The target was the nucleotidyltransferase from Phaeodactylibacter xiamenensis.

Target sequence: MQLKQQHIDIIQRYFSQQPVKRAYLFGSYAKAEADANSDVDILVDLEYKEGIGLLFIEMQLALEDLLKKKVDLVSTKALSKHIAPLIEKDKRLIYEK

Starting nanobody, numbered sequentially rather than by an antibody scheme: QVQLVESGGGLVQAGGSLRLSCAASGISDIILAMAWYRQDPGKQRALVARISYSGFTFYDDSVKGRFTISRDNAKNTVHLQMNSLKPEDTAVYYCNAIVFRNRPHYWGQGTQVTVSS

Structure prediction before any mutation:
């Protein structure tokens, strides 16, 4: 199952109001292997600014409200070198500022 | 001890207004978000509105344009201004807080809102 366009539109509209340069879908939704209970895995490339740590957590909560799904939000700078290649293989661009 | 205390509920005619308030005490960390949920008998609590510490707001579609959520970070209070009330807004309204560290949820005991036609 792929993520529906209405959810992608919601994500794009929300991130247009946030310090996000780019966002990618990864995980089961990026691979079209998701079911109705799958987390929405989103990788973000942030515009770093004061208070970004609190804002990051707020963005995850806001997306869960908007999508009515569990969201796993990950920043590009928080990726370990062991996990990043796995995500790079499957990621799909869904938002660019 | 963490405590959320709601006030402002009651009986009002359709088209009227109410303002709900909730004060959180016993929390020494940032409250990541404060929210109002409502519950009809026999149903699960449904999110009505949420406001984050930074001021981002979310509203359920059924209340957009009629309800306004606001918060005072210094006092750890949240308000819900409910305008143009409809009979379908009748429910028990619950205050909710999510604390930043470890994201525990806290709930108030609820306040009844009844909108008569």
């Amino acid at each position: 199952m792929q993520l529906k366009q209405q959810h992608i539109d919601i994500i794009q509209r929300y991130f247009s109001q946030q310090p996000v340069k780019r966002a990618y879908l990864f995980g089961s939704y990026a691979k079209a292997e998701a079911d109705a209970n799958s987390d929405v895995d989103i990788l973000v490339d942030l515009e770093y600014k004061e208070g970004i740590g609190l804002l990051f957590i707020e963005m995850q909560l806001a997306l869960e409200d908007l999508l009515k799904k569990k969201v796993d939000l990950v920043s590009t700078k928080a990726l370990s070198k062991h996990i990043a290649p796995l995500i790079e293989k499957d990621k799909r661009l869904i938002y660019e500022k | 001890q963490v405590q959320l205390v709601e006030s402002g509920g009651g009986l009002v005619q359709a088209g009227g207004s109410l303002r709900l308030s909730c004060a959180a005490s016993g929390i020494s960390d940032i409250i990541l978000a404060m929210a109002w949920y409502r519950q009809d008998p026999g149903k699960q609590r449904a999110l009505v509105a949420r406001i984050s510490y930074s001021g981002f707001t979310f509203y359920d579609d059924s209340v957009k344009g009629r309800f306004t959520i606001s918060r005072d970070n210094a006092k750890n209070t949240v308000h819900l201004q409910m305008n143009s009330l409809k009979p379908e807004d009748t429910a028990v309204y619950y205050c909710n807080a999510i604390v930043f560290r470890n994201r525990p949820h806290y709930w108030g005991q609820g306040t009844q809102v009844t909108v008569s036609s």

All structures and effects on binding described here were computed, and none was measured experimentally.

## Candidate 1

S52L, in CDR2 of the nanobody, left predicted affinity essentially unchanged. The serine had rested against target E58, and leucine kept that contact while also reaching target L61. The added nonpolar contact brought no evident benefit, so the starting design remained the current lead.

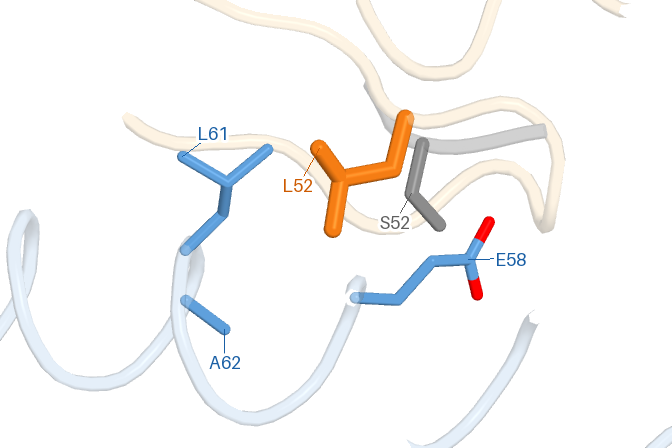
S52L beside target E58, L61 and A62, with the old side chain in gray, the new one in orange and target residues in blue. In every panel, a dashed line is a polar contact in that particular model; only those that persist from model to model count as bonds in the text.

## Candidate 2

Together, the CDR2 mutations R50K and F56V were predicted to impair binding severely. R50 had lain against target L61 and formed a salt bridge with target D65, while F56 contacted target Y14 and A62. The variant could not be placed reliably. Lysine's shorter reach or the loss of the aromatic ring could have been responsible.

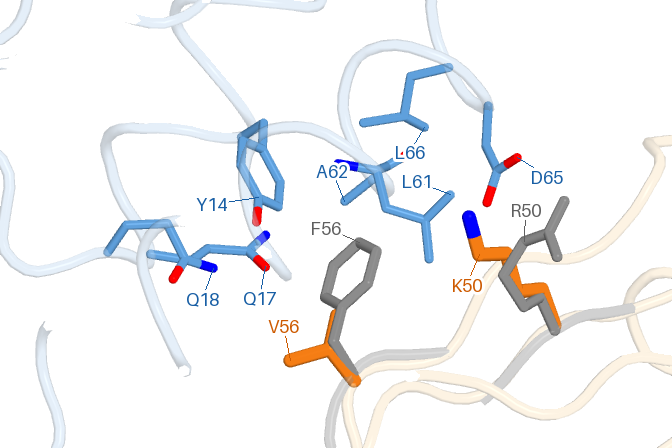
R50K and F56V overlaid on the earlier pose, near target Y14, L61, A62 and D65.

## Candidate 3

Predicted affinity fell sharply with F56I and the CDR3 mutation I98M. No dependable complex emerged to compare with the packing of F56 on target Y14 and A62, or of I98 on target L61. Both replacements were hydrophobic, suggesting that shape mattered at one or both sites.

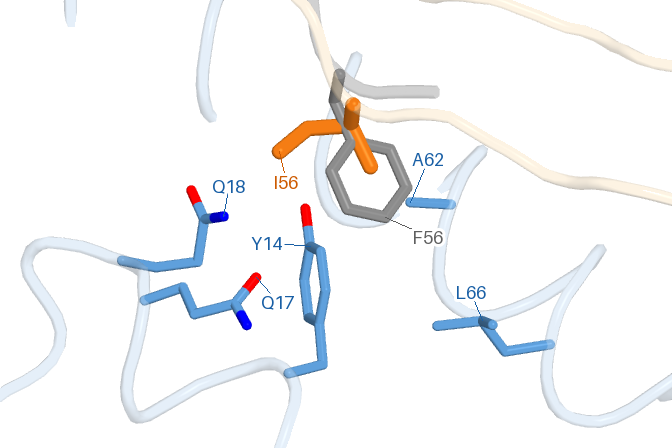
F56I near target Y14, Q17, Q18, A62 and L66.

## Candidate 4

S54N, in CDR2, caused a large drop in predicted affinity. The serine had hydrogen-bonded to target E58, including through a backbone interaction, whereas the variant's binding mode was uncertain. The larger amide may have disturbed this arrangement without offering anything in exchange.

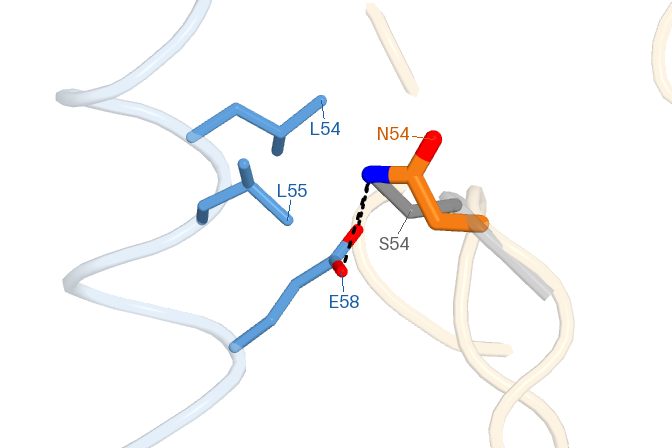
S54N near target L54, L55 and E58.

## Candidate 5

The combination of L32F in CDR1 and F58G in CDR2 was predicted to impair binding greatly. L32 had sat against target I57, E58 and L61, and F58 against target D65 and L66. The new pose was unresolved, leaving crowding at one site and lost packing at the other as possible causes.

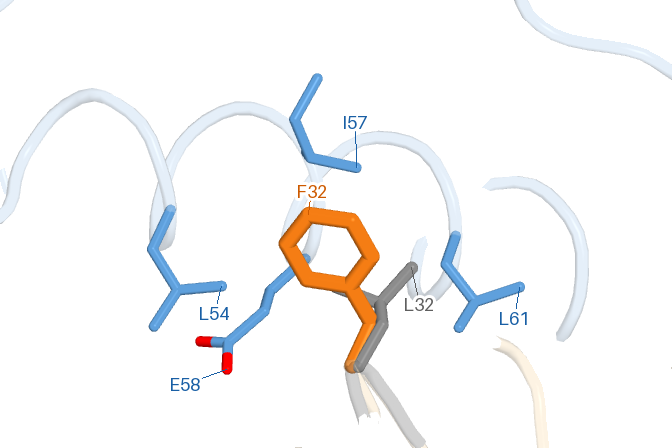
L32F overlaid on the earlier pose, with target L54, I57, E58 and L61.

## Candidate 6

With F56K and I98P, predicted affinity fell steeply. A charged chain replaced the ring that had met target Y14 and A62, and proline, which restricts the backbone, replaced the isoleucine touching target L61. Either could have disrupted the interface, for which no trustworthy model was obtained.

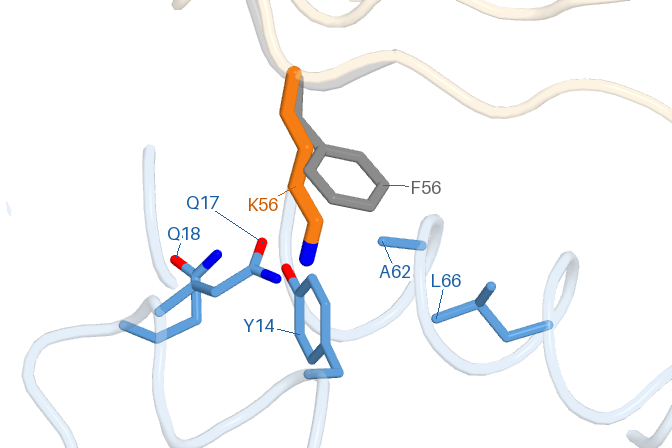
F56K overlaid on the earlier pose, near target Y14, A62 and L66.

## Candidate 7

R50L with the CDR3 mutation R103L was predicted to impair binding markedly, and the complex was poorly defined. Leucine could in principle mimic the packing of R50 on target L61 or R103 on target I57, but not the R50 salt bridge to target D65. The individual effects were not separable.

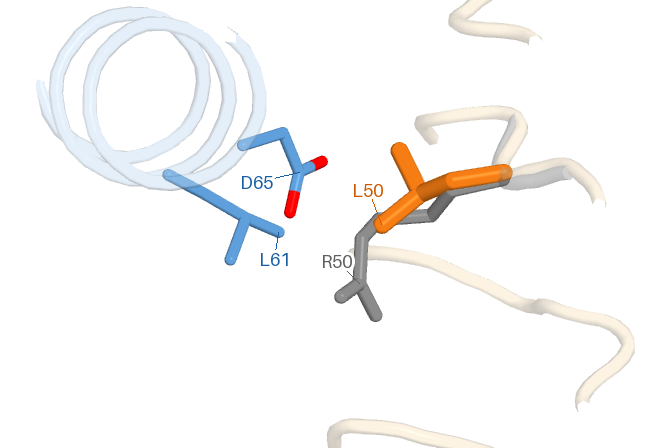
R50L overlaid on the earlier pose, with target L61 and D65.

## Candidate 8

F56Y alone lowered predicted affinity. It added only a hydroxyl to the ring contacting target Y14 and A62, yet the nanobody no longer docked convincingly. The site may have had little room for a polar ring tip.

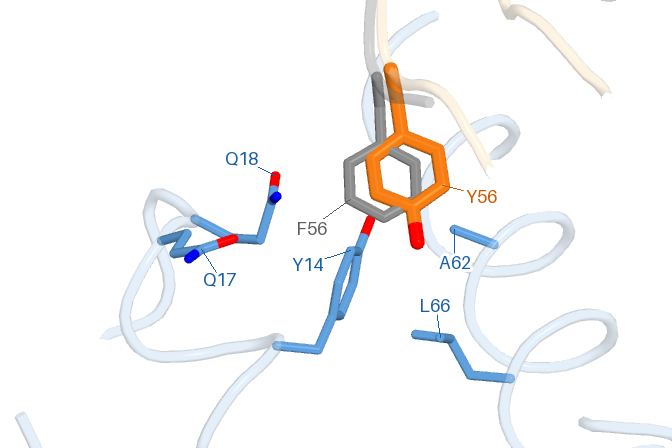
F56Y near target Y14, Q17, Q18, A62 and L66.

## Candidate 9

Predicted affinity fell substantially with R50N, which yielded no reliable pose. Short, neutral asparagine could not form arginine's salt bridge to target D65 and was less suited to covering target L61. This single mutation suggested that arginine's length, charge or both mattered.

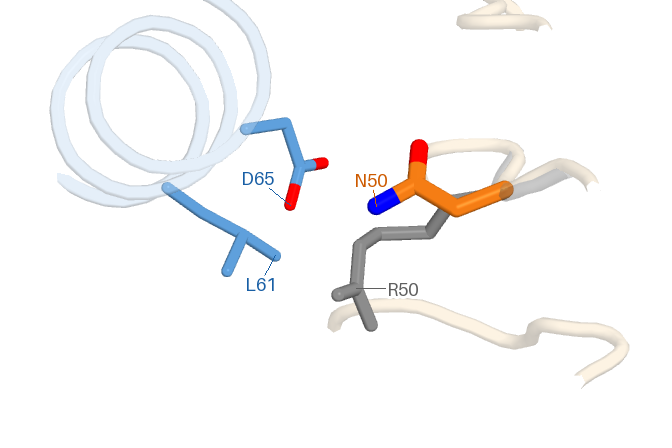
R50N overlaid on the earlier pose, with target L61 and D65.

## Candidate 10

S54V was predicted to improve binding and became the current lead. The hydrogen bonds to target E58 gave way to valine packing against target G51 and L55, and the nanobody shifted. Its Y37 gained a hydrogen bond to target D65, R50 reached target A62, and F56 reached target P19. Meanwhile, L32 lost target I57, and both L32 and R50 left target L61. Unlike asparagine, valine offered a compact nonpolar surface, which may have favored the new placement.

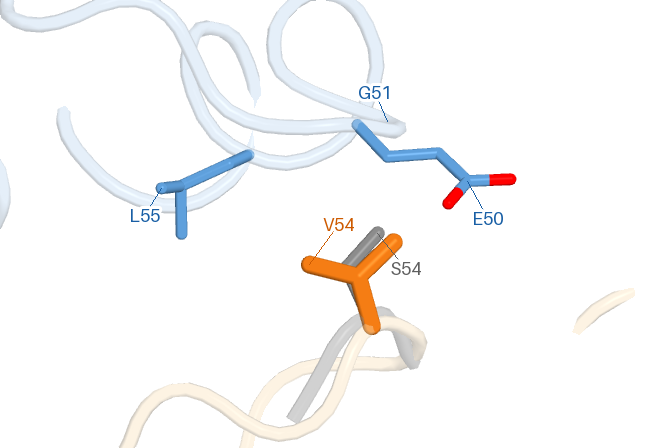
S54V near target E50, G51 and L55, with the old binder overlaid on the new pose.

## Candidate 11

Adding S52F to the current lead produced a large fall in predicted affinity. The serine had adjoined target E58, but the variant's contacts could not be established. Leucine had been tolerated here in the starting design, so the rigid ring may have been too bulky, although the pose had also changed since then.

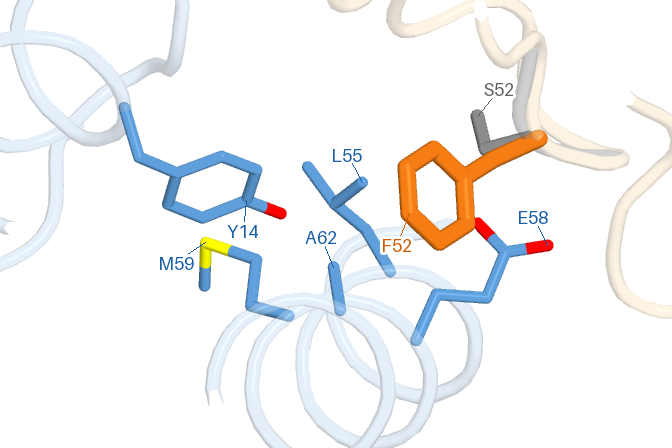
S52F overlaid on the earlier pose, near target L55, E58, M59 and A62.

## Candidate 12

The CDR2 pair F58S and Y59F was predicted to impair binding strongly and gave no credible pose. In the current lead, F58 lay against target Y14, Q17 and L66, and Y59 made a backbone hydrogen bond to target Q17. Phenylalanine could in principle retain that bond, making the loss of the F58 ring the likelier, though unproven, cause.

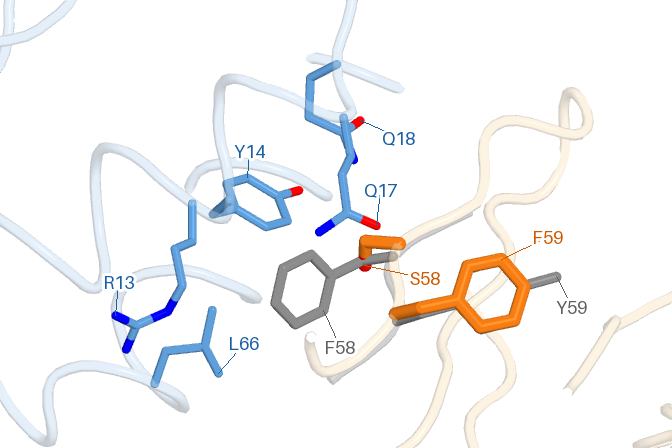
F58S and Y59F near target R13, Y14, Q17 and L66.

## Candidate 13

S28T, in CDR1, made no appreciable difference to predicted affinity. Neither serine nor threonine touched the target consistently, and the mutation was not retained.

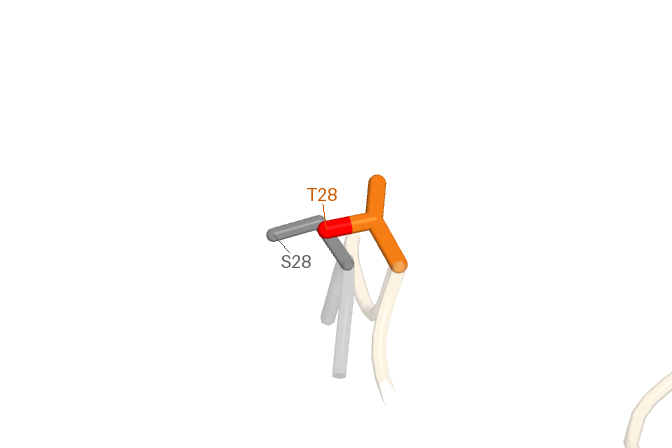
S28T, with no target residue close enough to be drawn.

## Candidate 14

On its own, F58V reduced predicted affinity drastically, leaving the pose in doubt. Valine was hydrophobic but probably too small to span target Y14, Q17 and L66 as the ring had, consistent with the earlier candidates carrying glycine or serine here.

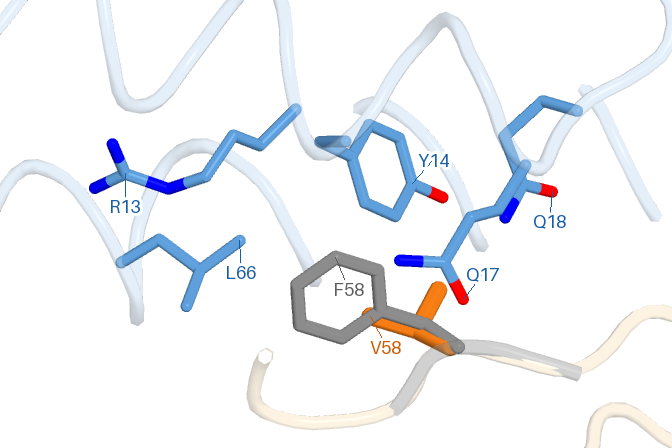
F58V overlaid on the earlier pose, near target R13, Y14, Q17 and L66.

## Candidate 15

Predicted affinity rose with T57S, in CDR2, and this variant became the current lead. The backbone hydrogen bond to target Q18 persisted, and the neighboring F56 gained contact with that same residue. Removing the methyl group may have let the loop settle closer, though the contacts did not establish this.

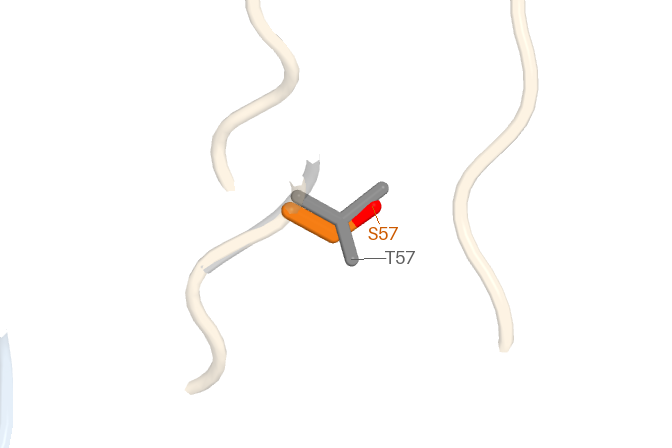
T57S, with no target residue near enough to be shown.

## Candidate 16

The CDR3 mutations F100Y and P104V were together predicted to improve binding, and both were carried forward. F100 had contacted target L54, and tyrosine extended this packing to target I57. Position 104 made no persistent contact before or after. Elsewhere, L32 gained contact with target E58, and H105 hydrogen-bonded to target D65. Wider ring packing or a loop freed from proline could explain the gain, but neither mutation was tested alone.

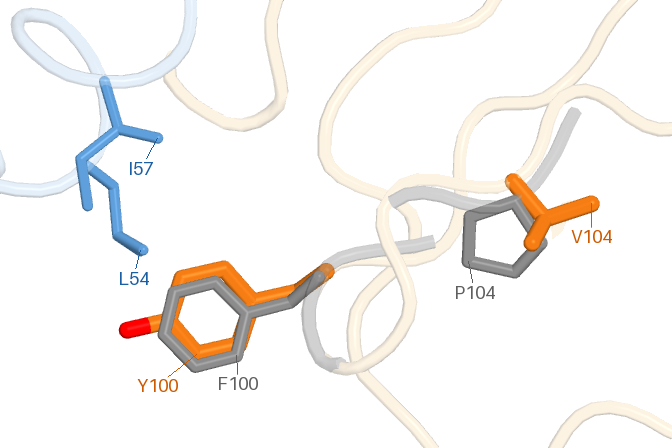
F100Y and P104V, with target L54 and I57.

## Candidate 17

Predicted affinity fell far below that of the current lead when the reversion V54S was combined with F58V. Serine regained its hydrogen bonds to target E58 at the expense of packing on target G51 and L55. V58 touched target D65 and L66, whereas the ring had covered target R13, Y14, Q17 and L66.

The nanobody moved, and R50 exchanged its salt bridge to target E58 and contact with target A62 for packing on target L61. These contacts recalled the starting pose, suggesting that the mutations had removed supports for the newer one.

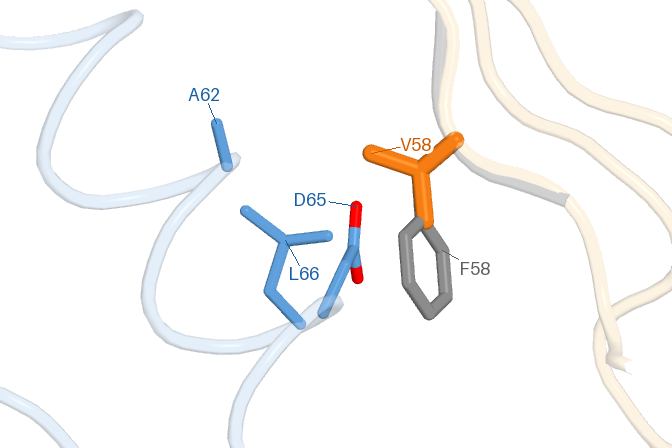
F58V near target A62, D65 and L66, with the old binder overlaid on the new pose.

## Candidate 18

S52F with F58V was predicted to impair binding heavily. S52 had only grazed target L55 and E58, while phenylalanine pressed against target E58, L61 and A62. V58 again met target D65 and L66. As the pose shifted, R50 lost its salt bridge to target E58, and V54 lost target G51. The new packing evidently did not compensate, in keeping with each mutation's poor showing alone.

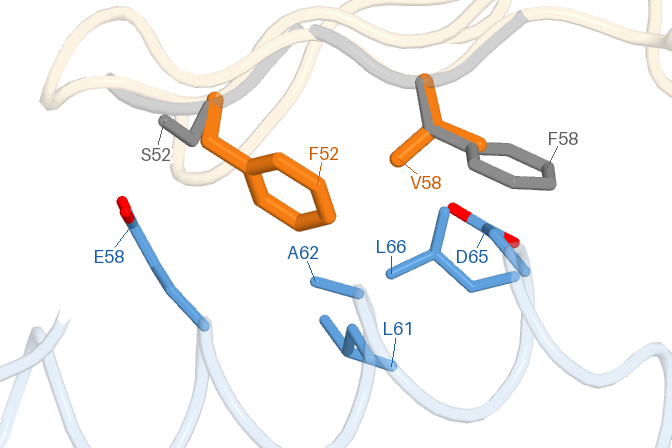
S52F and F58V near target E58, L61, A62, D65 and L66, with the old binder overlaid on the new pose.

## Final design and target preferences

The best design was candidate 16, carrying S54V, T57S, F100Y and P104V. Its predicted affinity was far above that of the starting nanobody, and its interface was modelled with confidence.

Final sequence: QVQLVESGGGLVQAGGSLRLSCAASGISDIILAMAWYRQDPGKQRALVARISYVGFSFYDDSVKGRFTISRDNAKNTVHLQMNSLKPEDTAVYYCNAIVYRNRVHYWGQGTQVTVSS

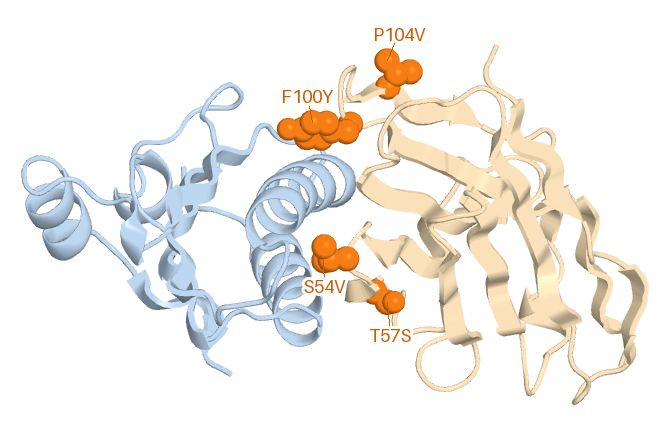
The final complex, with the target in pale blue, the nanobody in pale orange and side chains differing from the start as orange spheres.

The predictions favored an interface built largely on CDR2. This included arginine at nanobody position 50, pairing with target E58 and D65, and compact, nonpolar valine at 54, against target G51 and L55. Phenylalanine was preferred at 56, against target Q18, P19, K49 and L55, and at 58, across target R13, Y14, Q17 and L66. Serine was favored over threonine at 57, and S57 and Y59 made backbone hydrogen bonds to target Q18 and Q17, respectively.

Around this core, nanobody L32, Y53 and Y100 covered target L54, with L32 and Y100 also reaching target I57. Y100 was supported only in combination with V104. Framework D61 formed a salt bridge with target R13 and H105 a hydrogen bond with target D65, although neither position was varied.

The predictions argued against shortening or neutralizing nanobody R50, shrinking F58, or placing phenylalanine at 52 or asparagine at 54. Every candidate that replaced F56 also fared worse, although only tyrosine was tested alone, and all were made before the pose shifted.